# A nanobody against a ParE-like toxin

The site on this ParE-like toxin, from a type II ParDE toxin-antitoxin system of Anaeroplasma, poses a mixed chemical problem. Nonpolar side chains from its helices and a strand lie among carboxylates and amides, so a binder has to cover greasy surface without stranding polar groups away from water. All structures and binding effects here are predictions, and none is measured.

Target: MIYSYELTDLVIKDIDDTLNYISNKLCNKKAAIDLMNNIEACINNICAFPLSYSNCNYYLIKDDSIRHAVIKNYILVFKIYDNKIIFLRFKYSKQNKIL

Starting nanobody: QVQLVESGGGLVQAGGSLRLSCAASGRTSSIFAMGWFRQAQGKEREFVATINSSGSITYYTNSVKGRFTISRDDATNTVYLQMNSLKPEDTAIYYCAASKSIPGSGIDLPEVYNYWGQGTQVTVSS

Predicted complex (target, then binder):
């Protein structure tokens, strides 16, 4: 079963801000494009296998339907509904700050 | 609920320039990417260029690299295609398109784009 998905306005802004930072501040358009491709691939895999991802306490509230995926130095936070995935946030991971 | 309105098409001599505009209205905050496709008579619609919502990532089909430039104005939700050094082969109807999803490796596929403009004719004479 393949879930449909939606991007919240907030996650769209999170992703765009990150891509803009990498492309313009770090002057690395290739890395920004590669990250964009990794995010798309991750979204597709989440929509096929959402329960294979770990629970996420990002909002400091235990909710078994909120999970996350790791993409390089970032996390992508999402919520699982019956037939839909809602992508909530895209944030830099504290644990992967180096290089 | 996004509407796209193109303008700026017309007749131009080979070697000339045109700038196309696409104004987006409605629920534009849900748009991740906007771009241009074109369709010459008797051919399939082909990808030209796309730009993400912050303007930080642009992608072009090979035949227009170095001649066409895509840009955006965030204040007006308008995307531009500056077309320089035009060739007769650039003659086509140019369509603005917008996507609610991250196009990734499918950035050149029409199926990834959710909203389409009416098209504007560009004719390049020799």
């Amino acid at each position: 079963m393949i879930y449909s998905y939606e991007l919240t306005d907030l996650v769209i802004k999170d992703i765009d801000d990150t891509l803009n930072y990498i492309s313009n501040k770090l002057c690395n358009k290739k890395a920004a494009i590669d990250l964009m491709n990794n995010i798309e691939a991750c979204i597709n895999n989440i929509c096929a296998f959402p329960l294979s991802y770990s629970n996420c306490n990002y909002y400091l509230i235990k909710d078994d339907s909120i999970r996350h995926a790791v993409i390089k130095n970032y996390i992508l936070v999402f919520k699982i509904y019956d037939n839909k995935i809602i992508f909530l946030r895209f944030k830099y991971s504290k644990q992967n700050k180096i290089l | 609920q996004v509407q796209l309105v193109e303008s700026g098409g017309g007749l131009v001599q080979a070697g000339g320039s045109l700038r196309l505009s696409c104004a987006a209205s409605g629920r534009t905050s849900s748009i991740f990417a906007m771009g241009w496709f074109r369709q010459a008579q008797g051919k399939e619609r082909e990808f030209v260029a796309t730009i993400n919502s912050s303007g930080s990532i642009t992608y072009y089909t090979n035949s227009v690299k170095g001649r066409f430039t895509i840009s955006r104005d965030d204040a007006t939700n308008t995307v531009y295609l500056q077309m320089n050094s035009l060739k007769p082969e650039d003659t086509a109807i140019y369509y603005c398109a917008a996507s609610k999803s991250i196009p990734g490796s499918g950035i050149d596929l029409p199926e990834v784009y959710n909203y389409w403009g009416q098209g504007t004719q560009v004719t390049v004479s020799s």

Numbering runs sequentially along each chain and follows no antibody scheme. Each variant is built on the best design so far, called the parent, and mutations are always in the binder.

## CDR2 and CDR3 at the acidic edges

Ser54Tyr + Pro103Asp changes a CDR2 serine resting against target Asp16 and a CDR3 proline grazing target Glu40. Carrying both, the binder is predicted to bind far more weakly than its parent. No reliable placement emerges. A bulky ring beside Asp16 and a like charge beside Glu40 are both plausible causes.

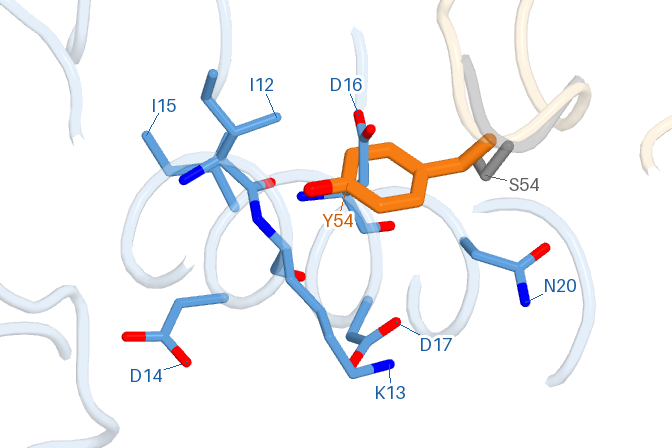
Ser54Tyr, laid onto the parent's pose near target Asp16 and Asn20, with the old side chain gray, the new one orange and target residues blue. Dashes in these pictures mark polar contacts in a single prediction; the text counts only contacts that most of the models share.

Pro103Asn + Ser105Asn replaces the same proline and a CDR3 serine whose hydrogen bonds to target Asn37 and Glu40 involve backbone. Once these are in the sequence, affinity is expected to be much lower. The binding geometry is uncertain, and a changed loop shape is one possible reason.

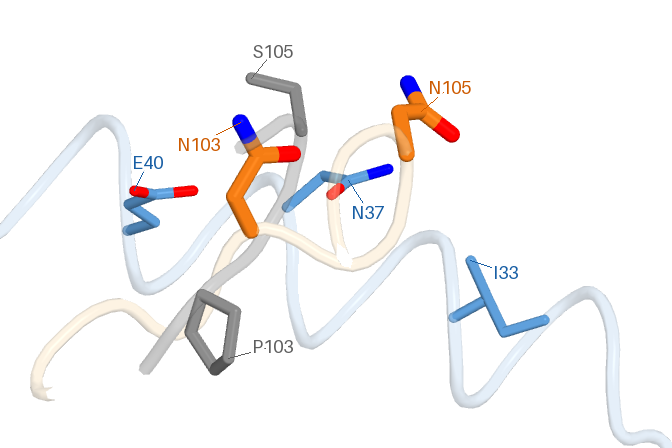
Pro103Asn + Ser105Asn beside target Ile33, Asn37 and Glu40.

Ile31Val + Ser53Arg alters a CDR1 residue with no lasting target contact and a CDR2 serine that hydrogen-bonds to target Asp16. My read of the prediction: probably a gain in affinity. Val31 brushes target Ile12, and Arg53 lies against Asp16, which gains hydrogen bonds with binder Asn52 and Ser54. Binder Phe32 also reaches target Leu19. Positive charge near the carboxylate may help, though neither mutation is isolated. This variant becomes the parent.

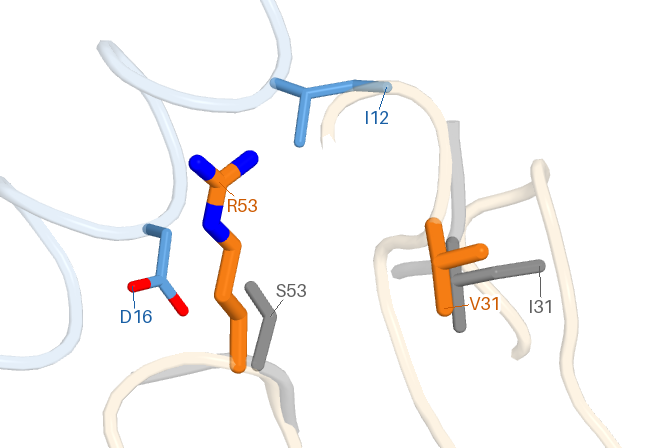
Ile31Val + Ser53Arg with target Ile12 and Asp16.

Asn52Leu + Pro103Asn removes the CDR2 amide bonded to target Asp16 and the proline near target Glu40. With this pair, modelled binding is impaired relative to the parent. Leu52 meets target Met36 instead, while Asn103 only skims Glu40. Several new contacts nearby apparently fail to repay the loss of the hydrogen bond or of the proline's rigidity.

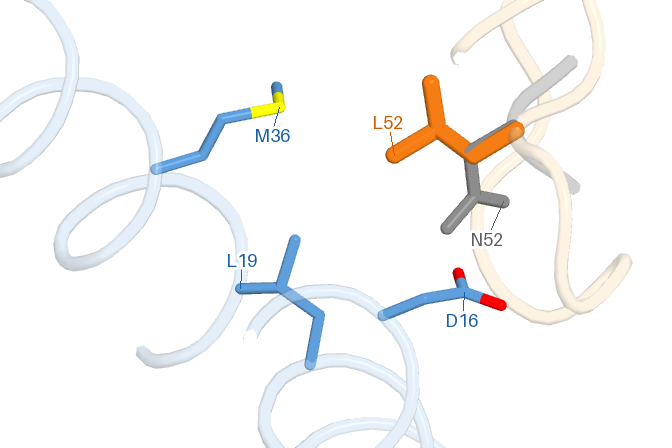
Asn52Leu among target Asp16, Leu19 and Met36.

## The nonpolar face and the adjoining strand

Arg53Tyr + Ile57Trp changes the arginine on target Asp16 and a CDR2 isoleucine nestled among target Leu19, Ala32, Ile33 and Met36. With both in place, computed affinity is far lower. The complex has no dependable pose. Tryptophan may be too large for that patch, and tyrosine gives up a complementary charge.

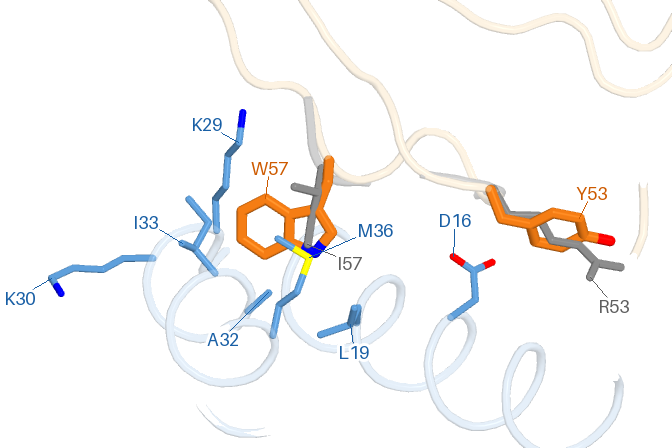
Arg53Tyr + Ile57Trp with target Asp16, Leu19, Ala32, Ile33 and Met36.

Phe32Arg + Pro103Arg replaces the CDR1 ring covering target Ile15, Leu19 and Met36, along with the proline by target Glu40. I read the prediction as a large loss in affinity. No convincing arrangement results. Burying a charge among nonpolar side chains is probably costly, although the proline change may contribute.

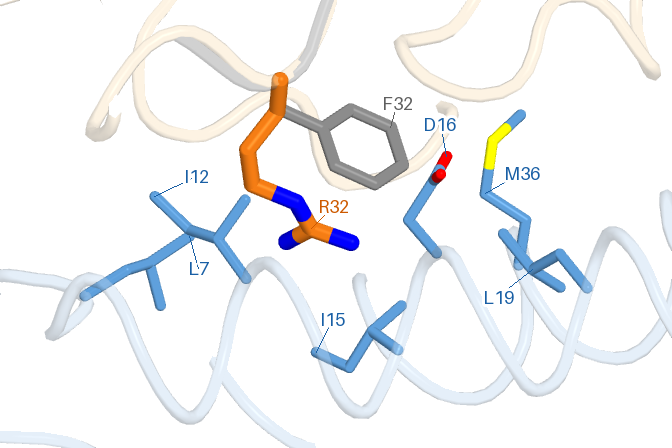
Phe32Arg, laid onto the parent's pose, with target Ile15, Leu19 and Met36.

Ser101Lys lengthens a CDR3 residue that only lightly touches Tyr5 and Leu7 on the target's strand. Carrying it, the binder is improved in predicted binding. Lys101 lies against Tyr5, and binder Ile102 gains contact with target Ile39 and Glu40. No salt bridge appears, so the benefit may come from lysine's methylene chain meeting the ring and seating the loop. The mutation joins the parent.

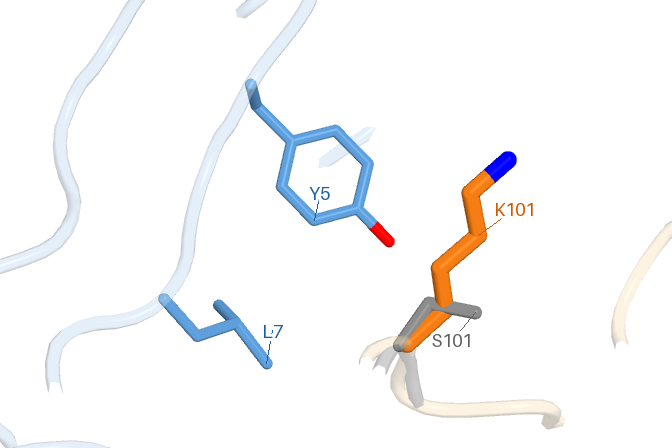
Ser101Lys beside target Tyr5 and Leu7.

Ile102Val trims a CDR3 side chain in contact with target Leu7, Ile15, Ile39 and Glu40. Once it is in the sequence, expected affinity is about the same. Val102 keeps Ile39 and Glu40 and exchanges the others for target Ile43, while binder Pro103 settles against target Met36. This patch seems to accept either branched side chain. The parent keeps isoleucine.

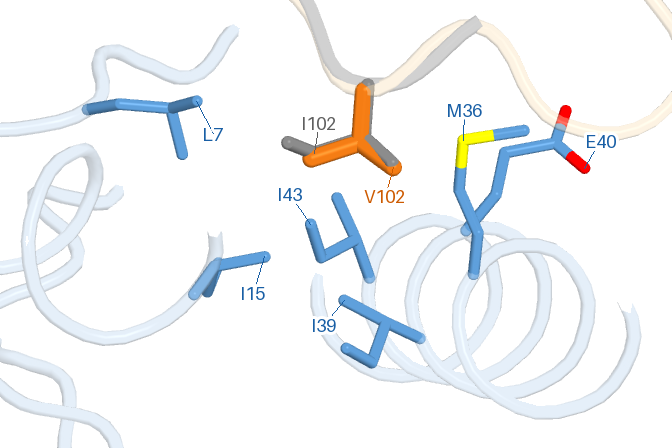
Ile102Val among target Leu7, Ile15, Ile39, Glu40 and Ile43.

## The loops along the target helices

Arg27Leu + Gly104Val changes a CDR1 arginine salt-bridged to target Asp9 and a CDR3 glycine skirting target Met36, Asn37 and Glu40. My reading of the model: probably a large loss. Leu27 has no stable partner. Val104 contacts Met36 and Glu40, with a backbone hydrogen bond to the latter, but binder Phe32 leaves target Leu19 and binder Ile102 leaves target Ile15. Both the missing salt bridge and a displaced CDR3 could be responsible.

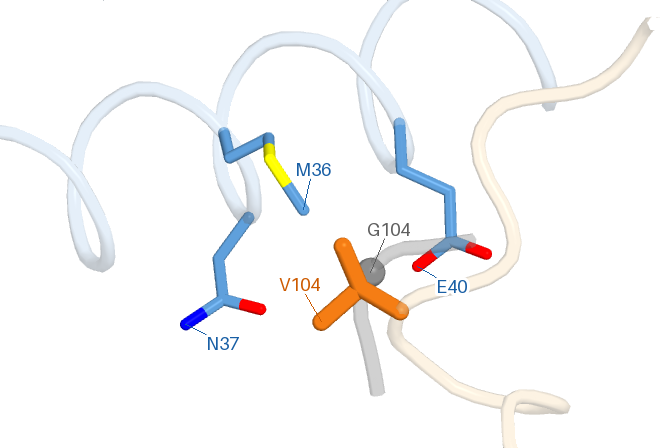
Gly104Val with target Met36, Asn37 and Glu40.

Ser54Asn acts alone on a serine that now hydrogen-bonds to target Asp16 through backbone and side chain, and touches target Asn20. The resulting binder is severely impaired in computed binding. It cannot be placed with confidence. Since asparagine is also polar, the position seems to need the particular size and reach of serine's hydroxyl.

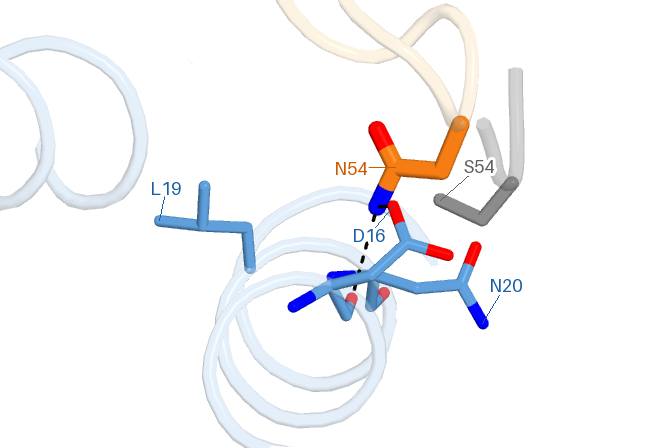
Ser54Asn near target Asp16, Leu19 and Asn20.

Phe32Asn + Tyr59Arg removes two aromatic rings, the first on target Leu19 and Met36, the second, in CDR2, on target Ile33 and Met36. With these substitutions, predicted affinity is much lower. No trustworthy pose remains. Both polar replacements of Phe32 accompany large losses, which suggests a need for nonpolar cover, though neither comes alone.

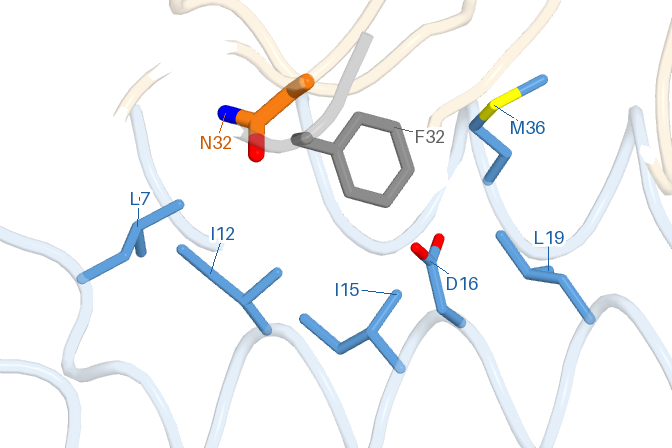
Phe32Asn amid target Ile12, Ile15, Leu19 and Met36.

Ile57Phe + Pro103Asp swaps the isoleucine among target Leu19, Ala32, Ile33 and Met36, and the proline at the fringe of target Met36 and Glu40. I take the prediction to mean a steep drop in affinity. The binder's position is unresolved. Like tryptophan, phenylalanine may fit poorly where a branched chain sat, but Pro103Asp has already featured in a large loss and could explain this one.

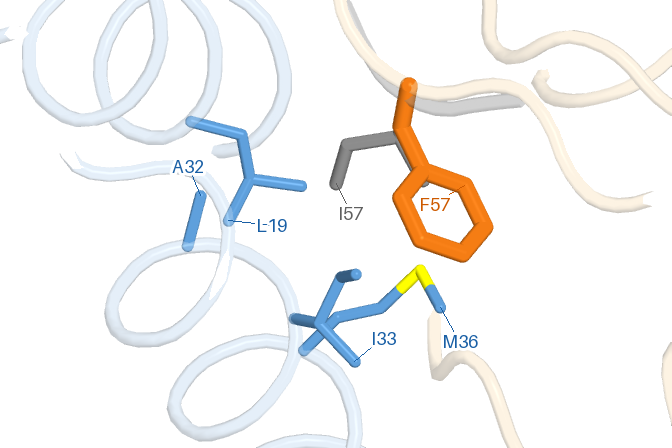
Ile57Phe, laid onto the parent's pose, with target Leu19, Ala32, Ile33 and Met36.

Ser54Ala + Ile102Val deletes the hydroxyl bonded to target Asp16 and shortens the isoleucine on target Leu7, Ile15, Ile39 and Glu40. Carrying both, the binder is modelled as far weaker than the parent. No credible complex forms in the model. Because Ile102Val alone is roughly neutral, Ser54Ala is the likelier cause. Alanine adds no bulk, which points to the hydroxyl itself.

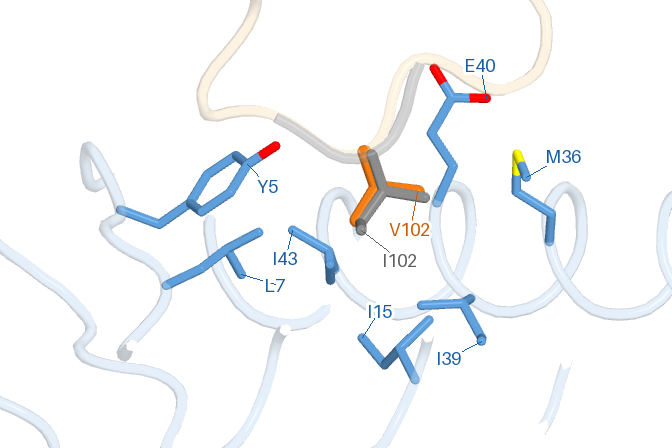
Ile102Val with target Leu7, Ile15, Met36, Ile39 and Glu40.

Ser54Leu + Pro103Lys again changes the serine on target Asp16 and Asn20 and the proline near target Met36 and Glu40. Once they are introduced, expected affinity falls sharply. Lys103 forms a salt bridge with Glu40, but Leu54 hardly reaches Asp16, and binder Asn52 loses its bond to that carboxylate. The new ion pair apparently cannot make up for a disrupted CDR2 network.

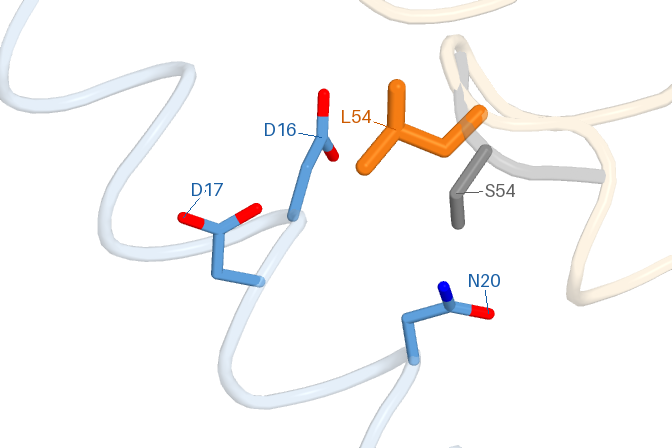
Ser54Leu beside target Asp16, Asp17 and Asn20.

Gly104His adds a side chain where the binder only glances off target Met36, Asn37 and Glu40. My read of the computation: probably a loss in affinity. His104 leans on Met36 and hydrogen-bonds to Asn37, yet binder Ile102 loses target Ile15 and Ile39, and binder Phe32 loses target Leu19. As with valine, added bulk seems to buy local contacts at the expense of nonpolar packing.

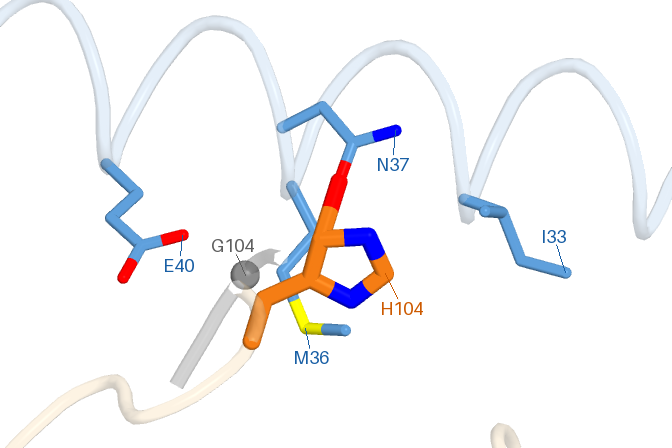
Gly104His with target Ile33, Met36, Asn37 and Glu40.

Arg53Lys + Pro103Asn exchanges the arginine against target Asp16 and the proline bordering target Met36 and Glu40. With this pair, the binder is greatly impaired in predicted binding. Lys53 still meets Asp16 and Asn103 still skims Glu40, so local contacts explain little. The cost may lie farther off, where binder Arg27 loses its salt bridge to target Asp9 and binder Ile102 leaves target Ile39.

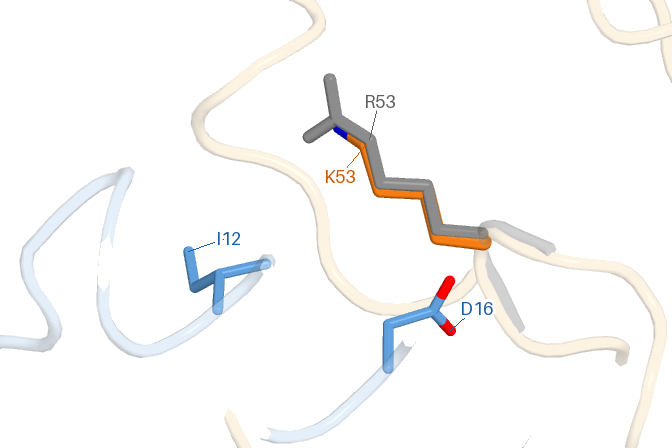
Arg53Lys next to target Ile12 and Asp16.

## The rim around target Ile33 and Asn37

Gly104Asn + Ser105Asp changes neighbouring CDR3 residues, both in faint contact with target Asn37 and Glu40. With these in the sequence, computed affinity is far lower. The model settles on no clear pose. Aspartate may repel Glu40, and asparagine may crowd a turn that suits glycine.

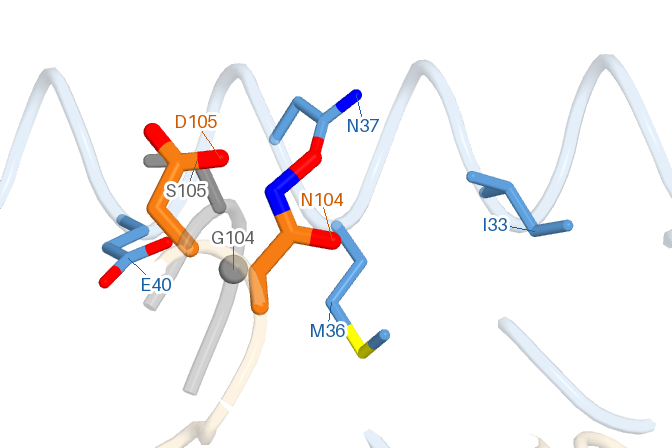
Gly104Asn + Ser105Asp near target Met36, Asn37 and Glu40.

Tyr59His + Ile107Ala shrinks the CDR2 ring lying on target Ile33 and Met36 and a CDR3 residue with no persistent target contact. My reading of the prediction: probably a gain. His59 just brushes Ile33, and Ala107 still has no steady partner. Binder Phe32 trades target Leu19 for Ile12 and Asp16, while binder Ile102 trades target Glu40 for Met36. Smaller side chains may let the loops settle differently, but the credit cannot be divided. Both mutations are kept.

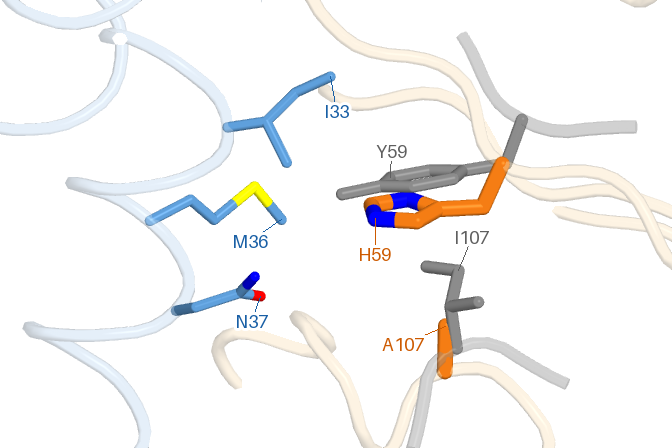
Tyr59His + Ile107Ala with target Ile33, Met36 and Asn37.

## The whole interface

The best design carries Ile31Val + Ser53Arg + Tyr59His + Ser101Lys + Ile107Ala. It is predicted to bind far better than the starting nanobody, with moderate confidence in the modelled interface.

Final sequence: QVQLVESGGGLVQAGGSLRLSCAASGRTSSVFAMGWFRQAQGKEREFVATINRSGSITHYTNSVKGRFTISRDDATNTVYLQMNSLKPEDTAIYYCAASKKIPGSGADLPEVYNYWGQGTQVTVSS

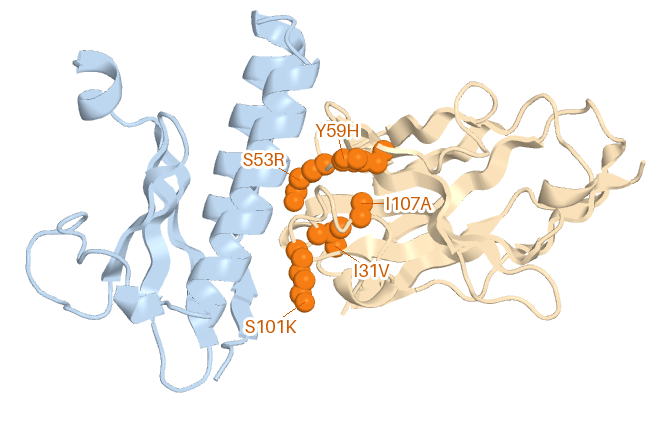
The final complex, with the target pale blue, the binder pale orange and side chains that differ from the start as orange spheres.

The predictions favor a nonpolar centre supplied by all three loops. Binder Phe32 covers target Ile12, Ile15 and Met36, binder Ile57 fits among target Leu19, Ala32, Ile33 and Met36, and binder Ile102 reaches target Leu7, Ile15, Met36 and Ile39. Valine serves about equally at 102. Polar residues at 32 and aromatic ones at 57 look unfavorable, though that evidence comes only from paired mutations.

Around this centre, the predictions favor well-placed partners for the target's acids. Target Asp16 is held by binder Asn52, Arg53 and Ser54, and the serine is the clearest requirement, since every replacement tried accompanies a large loss. Target Asp9 pairs with binder Arg27 and Ser29. Target Glu40 is met mostly through backbone hydrogen bonds at binder positions 104 to 106. On the target's strand, Tyr5 is better served by lysine than by serine at binder position 101.

In CDR3, the predictions favor keeping Gly104 and probably Pro103, whose replacements all accompany losses but never occur alone. They argue against acidic side chains near target Glu40, and against bulk that adds a contact at the rim while loosening the nonpolar centre.